# Fitting an antibody to a charged patch on a PLAT domain-containing protein

This site on a PLAT domain-containing protein from Pseudonocardiaceae posed a problem of mixed chemistry. Acidic side chains sat beside arginines on its helices, while nearby loops offered leucines, prolines and a histidine. An antibody Fv had to accommodate both signs of charge along with greasy surface.

Target sequence: MTDELTTGIASALTEAAPDGWAKVSLTVSATVLAYDYATEIRLADGRSGDIDLPAEVRGGFRELRTRMYEPGRGTWFSAKIVLTPGVAPEFTFNFDEDPKWWPPLHPTTFTRDLETFPRDEQHVPAWLRNLVAQGTQLERERDTPA

Starting Fv: VH: QVQLQESGPGLVKPSETLSLTCTVSGFSISSYRLHWVRQAPGKGLEWLGVIFEDGTTRYNTPFTSRLTISVDTSKNQFSLKLSSVTAADTAVYYCAREDYYDLDHWGQGTLVTVSS VL: EIVLTQSPDFQSVTPKEKVTITCRASQSVKPWLHWYQQKPDQSPKLLIKHVNILESGIPSRFSGSGSGTDFTLTINSLEAEDAATYYCQQDNRMTWTFGQGTKLEIK

Co-folded model of the target and the binder:
């Protein structure tokens, strides 16, 4: 189940947090081809902190994305973990909203993602449908001999 | 863990057929496009050909009359035969896997020398 | 046939500096352009796929960018271990070609 992965991610992130941390926020945006990790660390004195993300956190989110795949319904496009001392870790997952990559990913990255984690048509959001259609056209060009 | 390993004779006589096998592990060869690429000593990479999931092939134009790529799914292997070799075919030969249009895993390479 | 021309063929570089390698395609290939690193006596290793997507396990100092025909590999703070030959490769329209390679050496 996913509980072991989320516990391991939270523990590894807590251990990597800088001395004096008051809040750790990590947002993960993902497709099968690309992962982005955005951290925000607040120290107890009000300053911003830094963190070097452990491989276990990166690998944990990759595995979590796969395990949270539901056939026909897909998997998440972004996730967030928030740590506060003395408080249980808070995870949130975005399955259907445009994560709004910047810089934008090429449409084919979403085409590949939907091929890897298929969704029934009723569960494909409009923003995703548009990108996948553009990427499908490019895949056809790639596979059409000159 | 994905792994590819080339094997075959390191020395081939001119006019004979160069024959290599790539043994793969960690994936099924019927699920990926599989490539052969070579590199003459001190030179760049040269694409030779591909075998698709359905067993069809495409070859680089200079090799279309001499090159055969085939697969043995029961052994999780695919092979290269290059006929009528000359010294110009002396190279390190690599097998590689294609995953969504990029060559993400490569074998270690095997040197084949064409000499009398 | 789609031809890839890299520039420069060779560059002597200083650690910690920014390095830029270019690849020009004779026809549009975006997004089907990839970069490989080959160290002496090793097989090629995928660095960057689909123009600008970093392969898992590759350091963030590597990045890619490009248009339909003009592509760039950038190493933002060169490390000694980055001394290698770099190849671009395209696979559009059922063709596969490599650039001629760019060799980087440490000064």
């Amino acid at each position: 189940m996913t509980d072991e992965l989320t516990t391991g991610i939270a523990s590894a992130l807590t251990e990597a947090a800088p001395d004096g941390w008051a809040k750790v926020s990590l947002t993960v945006s993902a497709t099968v081809l690309a992962y982005d990790y955005a951290t925000e660390i607040r120290l107890a004195d009000g300053r911003s902190g830094d963190i070097d993300l452990p491989a276990e956190v990166r690998g944990g989110f990759r595995e979590l994305r796969t395990r949270m795949y539901e056939p026909g319904r897909g998997t998440w496009f972004s996730a967030k973990i928030v740590l506060t001392p003395g408080v249980a870790p808070e995870f949130t997952f975005n399955f259907d909203e445009d994560p709004k990559w910047w810089p934008p990913l090429h449409p084919t990255t979403f085409t590949r993602d939907l091929e890897t984690f298929p969704r029934d048509e009723q569960h494909v959001p409009a923003w995703l449908r548009n990108l996948v259609a553009q990427g499908t056209q490019l895949e056809r060009e790639r596979d059409t001999p000159a | 863990q994905v792994q590819l390993q080339e094997s075959g004779p390191g020395l081939v006589k001119p006019s004979e057929t160069l024959s290599l096998t790539c043994t793969v592990s960690g994936f099924s060869i019927s699920s990926y496009r599989l490539h052969w690429v070579r590199q003459a000593p001190g030179k760049g990479l040269e694409w030779l050909g591909v075998i698709f999931e359905d067993g069809t092939t495409r070859y680089n134009t200079p090799f279309t009359s001499r090159l055969t790529i085939s697969v043995d799914t029961s052994k999780n292997q695919f092979s290269l035969k290059l006929s009528s070799v000359t010294a110009a075919d002396t190279a390190v030969y690599y097998c590689a896997r294609e995953d969504y249009y990029d060559l993400d895993h490569w074998g270690q390479g095997t040197l084949v020398t064409v000499s009398s | 046939e789609i031809v890839l021309t890299q520039s420069p063929d060779f560059q002597s570089v200083t650690p910690k500096e920014k390095v830029t390698i270019t690849c020009r395609a004779s026809q549009s290939v975006k997004p089907w352009l990839h970069w490989y690193q080959q160290k002496p006596d090793q097989s090629p290793k995928l660095l960057i796929k689909h123009v600008n997507i970093l392969e898992s396990g590759i350091p963030s100092r590597f990045s890619g960018s490009g248009s339909g025909t003009d592509f760039t590999l950038t190493i933002n703070s060169l490390e000694a271990e980055d001394a290698a030959t770099y190849y671009c490769q395209q696979d559009n329209r059922m063709t596969w070609t490599f650039g001629q390679g760019t060799k980087l050496e440490i000064k």

Nothing here was measured: every structure and every effect on binding was predicted. Numbering is sequential along each chain. Antibody residues carry VH or VL, and all others belong to the target. Each variant was built on the incumbent, the best design up to that point.

## Tryptophan in place of VH Glu98, asparagine in place of VL Pro31, phenylalanine in place of VL Asn92

VH Glu98 formed a salt bridge with Arg142, VL Pro31 lay against His106 and Thr108, and VL Asn92 grazed Glu141 and Arg142. With these swaps adopted, the target was predicted to be held more tightly, and the variant became the incumbent.

Both new rings met Arg142, the phenylalanine also covered Glu141, and the asparagine kept only His106. Aromatic faces suit arginine's flat charged group, which may have repaid the lost salt bridge, although no swap was isolated.

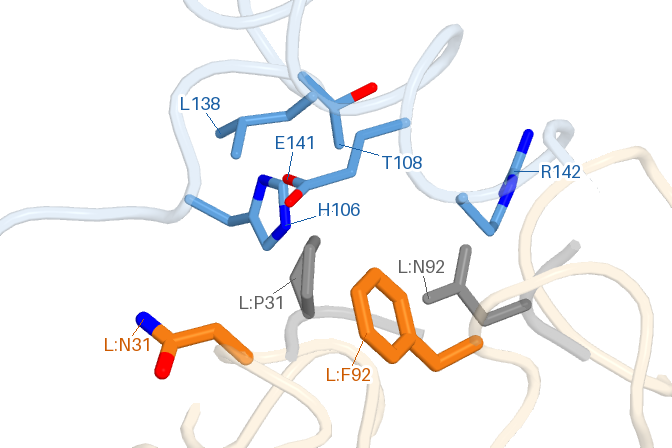
VL Asn31 and VL Phe92 near His106, Glu141 and Arg142, with old side chains gray, new ones orange and target residues blue. Each close-up shows one of several predicted models, with close polar atoms joined by dashes; a bond that most other predictions lack is treated as absent in the text.

## Threonine in place of VH Tyr100, phenylalanine in place of VL Asn52, asparagine in place of VL Asp91

VH Tyr100, in CDR-H3, touched Glu139, Arg142 and Asp143. VL Asn52 skimmed Pro103 through Leu105, and VL Asp91 paired with Arg142. The swaps greatly weakened predicted affinity.

No reliable complex emerged, but losing both a ring and a countercharge around Arg142 was a plausible cause.

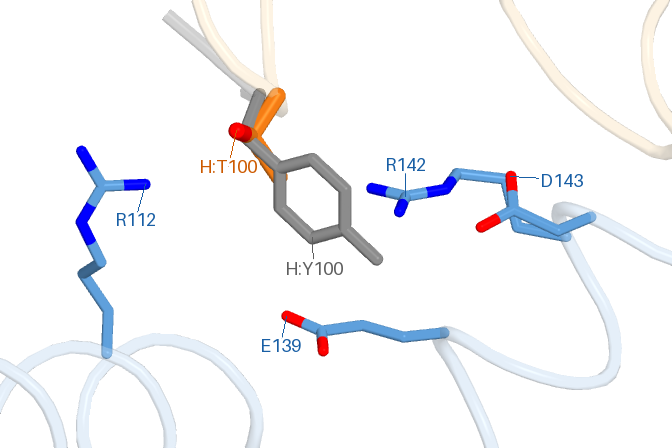
Threonine in place of VH Tyr100, with Glu139, Arg142 and Asp143.

## Leucine in place of both VH Arg33 and VH Tyr101, tyrosine in place of VL Ser56

VH Arg33 made a salt bridge with Asp143, and VL Ser56 brushed Arg62. VH Tyr101 rested on Leu33 and hydrogen-bonded to Thr108, Arg112 and Glu139. Once these swaps were introduced, modelled binding was far looser.

The antibody could not be placed with confidence. Leucine offers neither charge nor side-chain hydrogen bonds, which probably mattered at the VH positions.

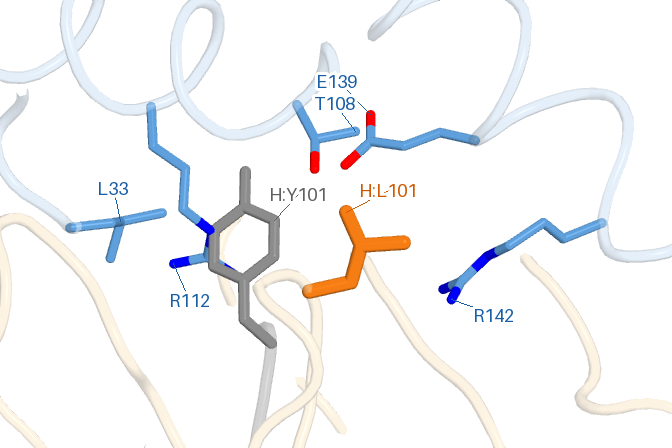
Leucine in place of VH Tyr101, with Leu33, Thr108, Arg112 and Glu139.

## Arginine in place of VL Phe92

This CDR-L3 ring lay across Glu141 and Arg142. The bottom line was poorer predicted binding.

The arginine formed a salt bridge with Glu141, while VL Lys30 lost its own. The swap apparently gave up aromatic packing merely to change the glutamate's partner.

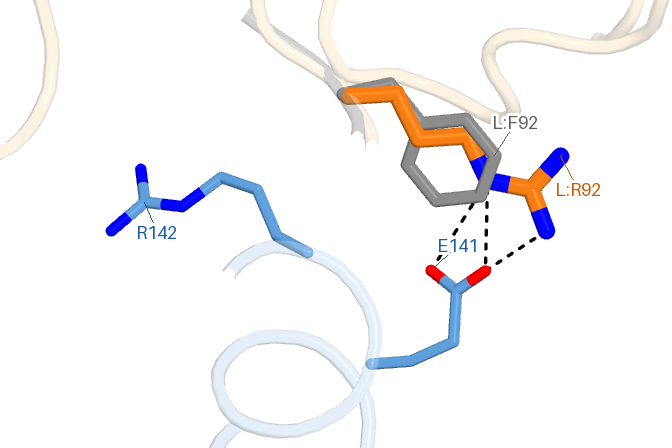
Arginine in place of VL Phe92, beside Glu141 and Arg142.

## Glutamate in place of VH Trp98, leucine in place of VL Asp91, asparagine in place of VL Phe92

All three old residues engaged Arg142, the rings by packing and the aspartate by charge. This variant's computed affinity sank far below the incumbent's.

Its docking was uncertain, but restoring the starting glutamate seemingly could not offset dismantling the arginine's surroundings.

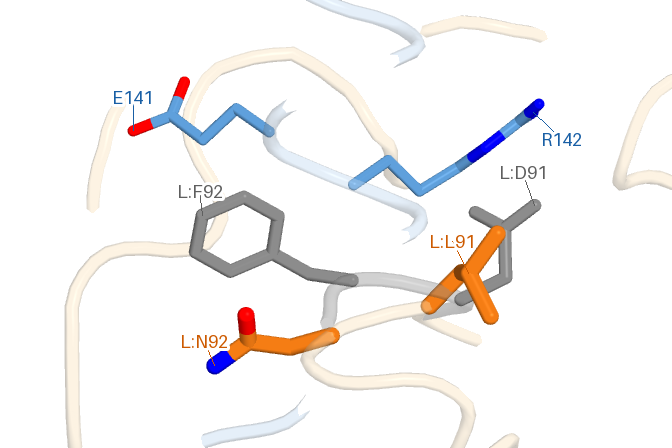
VL Asn92 and VL Leu91, overlaid on the incumbent's pose near Glu141 and Arg142.

## Asparagine in place of VL Lys30, tyrosine in place of VL His50, aspartate in place of VL Arg93

VL Lys30 paired with Glu141, and VL His50 touched His106 and Thr108. VL Arg93 reached Ala146 and bonded backbone to backbone with Arg142. Modelled with the target, the variant seemed a much weaker binder.

No dependable arrangement was found. Removing two positive charges and adding a negative one near Glu141 may have caused repulsion.

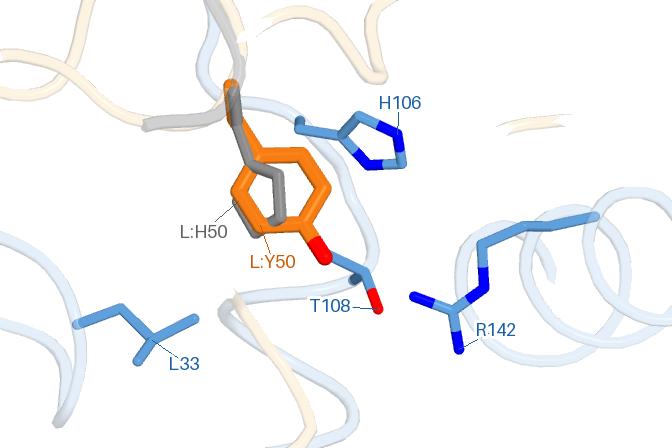
Tyrosine in place of VL His50, overlaid on the incumbent's pose near His106 and Thr108.

## Arginine in place of VH Tyr101, tyrosine in place of VL Trp32, serine in place of VL Arg93

VH Tyr101 lay against Arg112 and its neighbours, and VL Arg93 held Arg142's backbone. VL Trp32 spanned His106, Thr108, Leu138, Glu139 and Arg142. With these swaps, the target was expected to be held far more weakly.

The modelled complex was unreliable, though a positive charge facing Arg112 and a smaller central ring were both suspects.

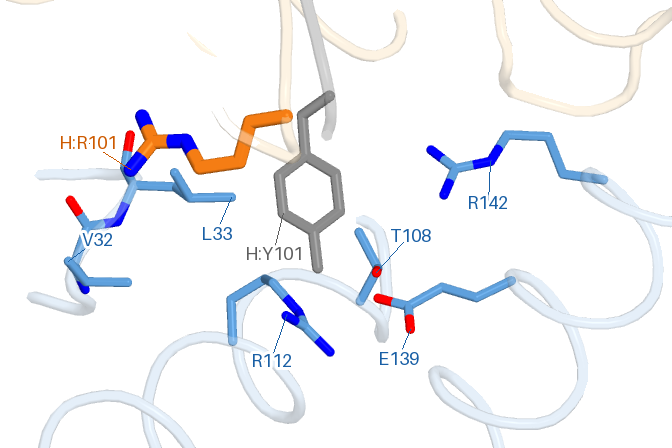
Arginine in place of VH Tyr101, overlaid on the incumbent's pose near Leu33, Arg112 and Glu139.

## Proline in place of VL Asn31, lysine in place of VL Arg93, glycine in place of VL Met94

VL Asn31 touched His106, VL Arg93 touched Ala146, and VL Met94 covered Asp143 and Pro145. Together the swaps weakened predicted affinity.

The proline still met His106, and both CDR-L3 backbone bonds to Arg142 survived. However, packing along the target's tail vanished, as did VL Lys30's salt bridge, suggesting that backbone pairing needed side-chain support.

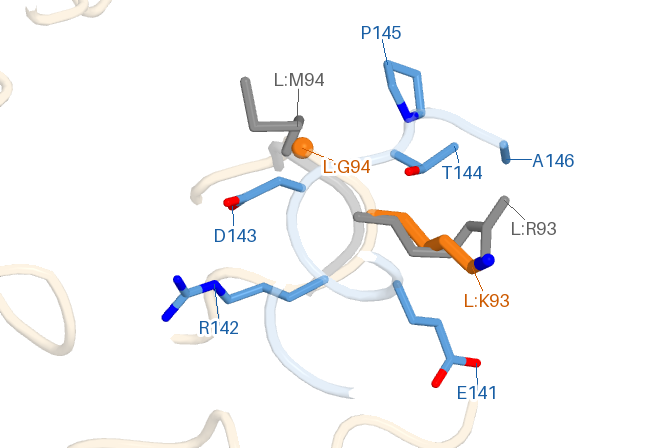
VL Lys93 and VL Gly94 beside the target's Glu141 through Ala146.

## Glutamine in place of VH Tyr101, leucine in place of VL His50, glycine in place of VL Met94

VH Tyr101 and VL His50 shared Thr108, while VL Met94 lay on Asp143 and Pro145. When these swaps went in, the prediction was looser binding.

The glutamine kept Leu33 and hydrogen-bonded to Thr108 and Thr109, but lost Arg112 and Glu139. The leucine touched only His106, and the glycine kept only its backbone bond. VH Arg58 picked up Asp143 and Pro145, apparently too little compensation.

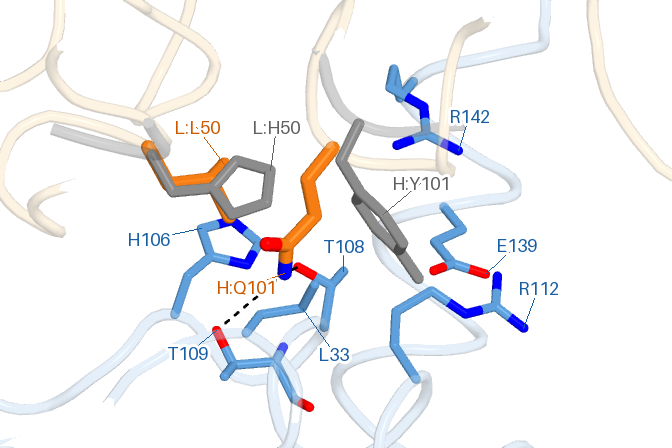
VH Gln101 and VL Leu50 with Leu33, His106, Thr108 and Thr109.

## Glycine in place of VL Lys49, isoleucine in place of VL Asn52, phenylalanine in place of VL Ile53

The framework residue VL Lys49 leaned on Leu33. In CDR-L2, VL Asn52 skirted the Pro104 loop and VL Ile53 met Ala34 and Leu105. The upshot was much poorer computed binding.

The antibody shifted, with the phenylalanine on Pro104 through His106 and the other new residues making no lasting contact. VH Tyr101 left Leu33 and Arg112. Added bulk beside a lost support may have tipped the interface.

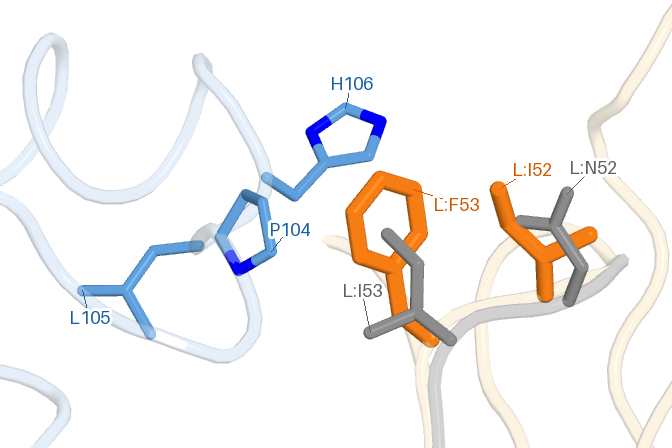
VL Phe53 and VL Ile52 near Pro104, Leu105 and His106, with the incumbent overlaid on the variant's pose.

## Tyrosine in place of both VL Trp32 and VL Ser56, methionine in place of VL Ile53

VL Trp32 bridged His106 and the Arg142 helix, VL Ser56 grazed Arg62, and VL Ile53 touched Ala34 and Leu105. Predicted affinity fell far below the incumbent's.

VL Tyr32 kept His106 and Arg142 and bonded to Leu138's backbone, but lost Thr108 and Glu139. The methionine found Leu33, Leu105 and Thr109, and VL Tyr56 settled on Arg62. Those contacts probably could not replace the broad indole.

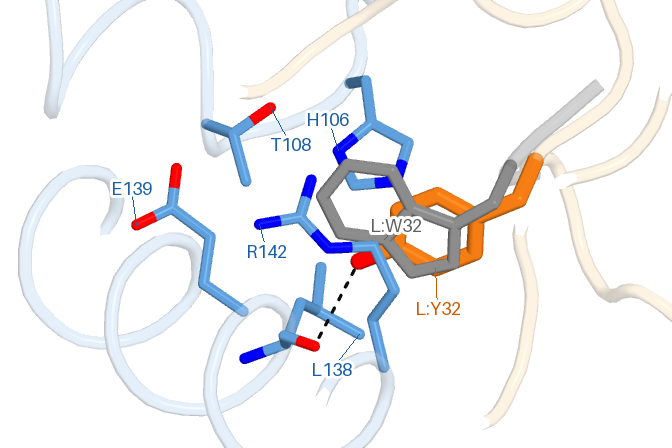
Tyrosine in place of VL Trp32, among His106, Thr108, Leu138, Glu139 and Arg142.

## Tyrosine in place of VL Trp96

This CDR-L3 tryptophan had no persistent target contact. Modelled in complex, the variant seemed a stronger binder, and it became the incumbent.

The tyrosine also stayed clear of the target. VL Lys30 gained a backbone hydrogen bond to His106 as VL Asn31 eased away. Direct contacts did not explain the gain, though the smaller ring may have let the loops resettle.

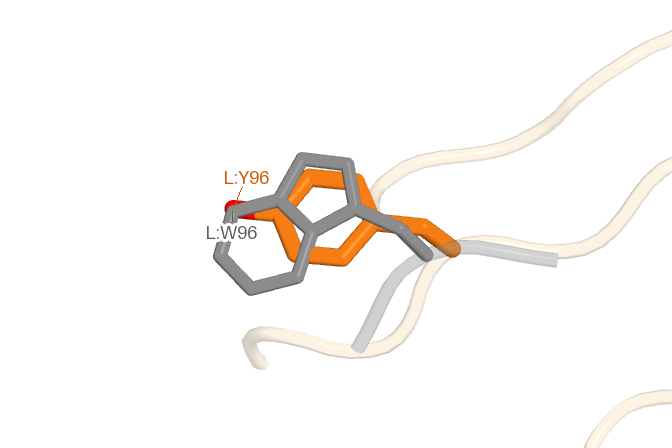
Tyrosine in place of VL Trp96, with no target residue near enough to draw.

## Valine in place of VH Arg58, glycine in place of VL Asn31, leucine in place of VL His50

VH Arg58 only brushed Pro145, VL Asn31 only brushed His106, and VL His50 lay on His106 and Thr108. With these swaps, the target was predicted to be held more tightly, and all three were carried forward.

The leucine kept both contacts, the glycine still grazed His106, and the valine stood clear. VL Ile53 gained Leu33, while VH Tyr100 lost its packing against Arg142. A better hydrophobic fit was possible, but the same leucine had appeared in a losing variant, so the credit stayed shared.

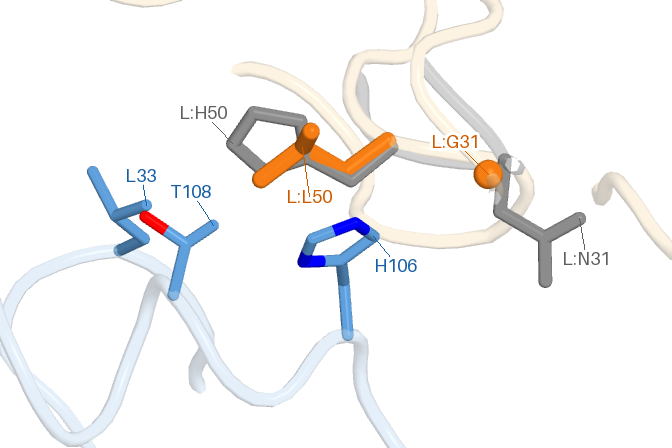
VL Leu50 and VL Gly31 near Leu33, His106 and Thr108.

## Asparagine in place of VH Ser31

This CDR-H1 serine made no sustained contact with the target. The swap left predicted affinity about as it was, and the incumbent stayed.

The asparagine found no partner either, presumably lying outside the interface.

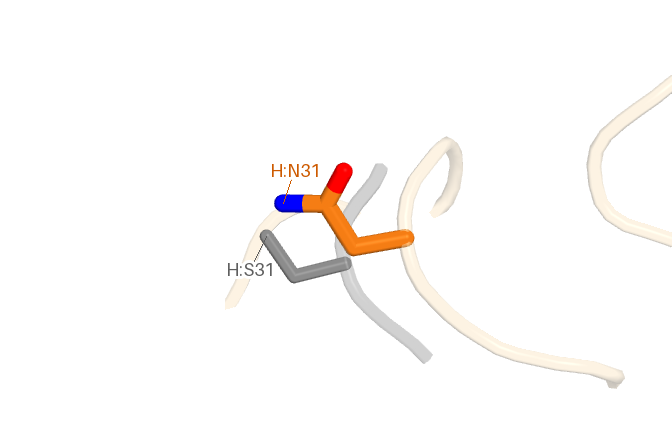
Asparagine in place of VH Ser31, with no target residue within drawing range.

## Leucine in place of both VL Gly31 and VL Phe92, glutamine in place of VL Leu50

VL Gly31 skimmed His106, VL Phe92 covered Glu141 and Arg142, and VL Leu50 touched His106 and Thr108. Introducing these swaps gave far looser modelled binding.

VL Leu31 and VL Gln50 both met His106, and the glutamine hydrogen-bonded to Thr108. Yet VL Leu92 scarcely reached the ring's former partners, and VL Lys30 lost its bond to His106. These losses likely outweighed the gains.

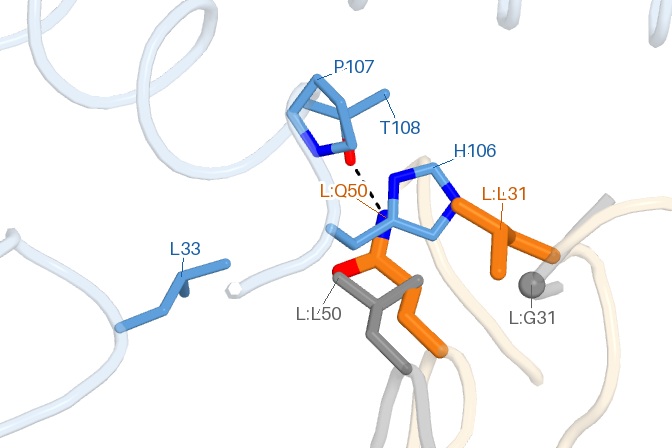
VL Gln50 and VL Leu31 with Leu33, His106, Pro107 and Thr108.

## Glutamine in place of VL Ser56

The serine sat at the rim, just reaching Arg62. The bottom line was essentially unaffected predicted binding, so the swap was not kept.

The glutamine touched Arg62 just as lightly, and a new contact between VL Lys30 and Leu138 apparently added little.

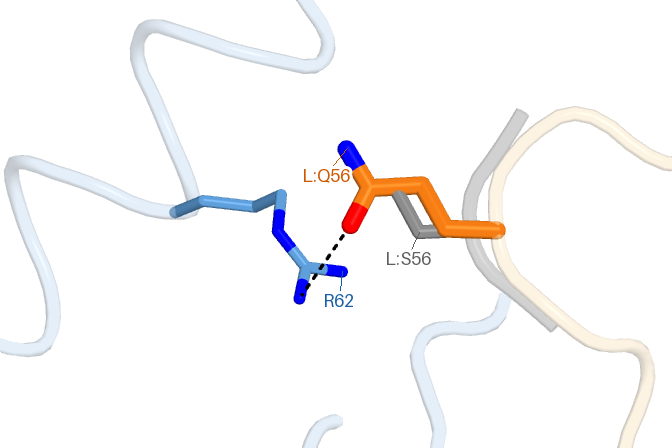
Glutamine in place of VL Ser56, near Arg62.

## What the target wanted

The best design was predicted to bind far better than the start, with a confidently modelled interface. It carried VH Val58, VH Trp98, VL Gly31, VL Leu50, VL Phe92 and VL Tyr96.

Final Fv: VH: QVQLQESGPGLVKPSETLSLTCTVSGFSISSYRLHWVRQAPGKGLEWLGVIFEDGTTVYNTPFTSRLTISVDTSKNQFSLKLSSVTAADTAVYYCARWDYYDLDHWGQGTLVTVSS VL: EIVLTQSPDFQSVTPKEKVTITCRASQSVKGWLHWYQQKPDQSPKLLIKLVNILESGIPSRFSGSGSGTDFTLTINSLEAEDAATYYCQQDFRMTYTFGQGTKLEIK

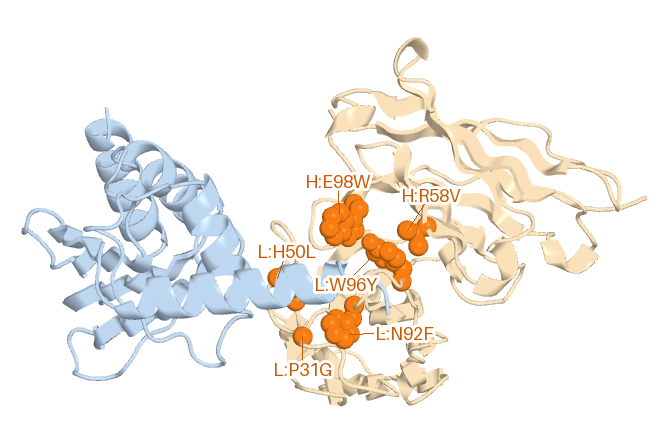
The final complex, with the target pale blue, the antibody pale orange and changed side chains as orange spheres.

The predictions favored aromatic rings around Arg142, supplied by VH Trp98, VL Trp32 and VL Phe92. They also favored tyrosines able to both pack and hydrogen-bond, with VH Tyr100 at Glu139 and VH Tyr101 at Thr108. Positive charges suited the flanking acids, pairing VH Arg33 with Asp143 and VL Lys30 with Glu141. VL Arg93 and VL Met94 held Arg142's backbone while their long side chains followed the tail. The aliphatic VL Leu50 and VL Ile53, helped by VL Lys49, covered the patch from Leu33 to His106.

Variants that shrank the contacting rings, neutralized VL Asp91 or cut VL Lys49 or VL Met94 to glycine all fared worse, though mostly alongside other swaps. Above all, the predictions argued against trading broad packing around Arg142 for an extra polar bond.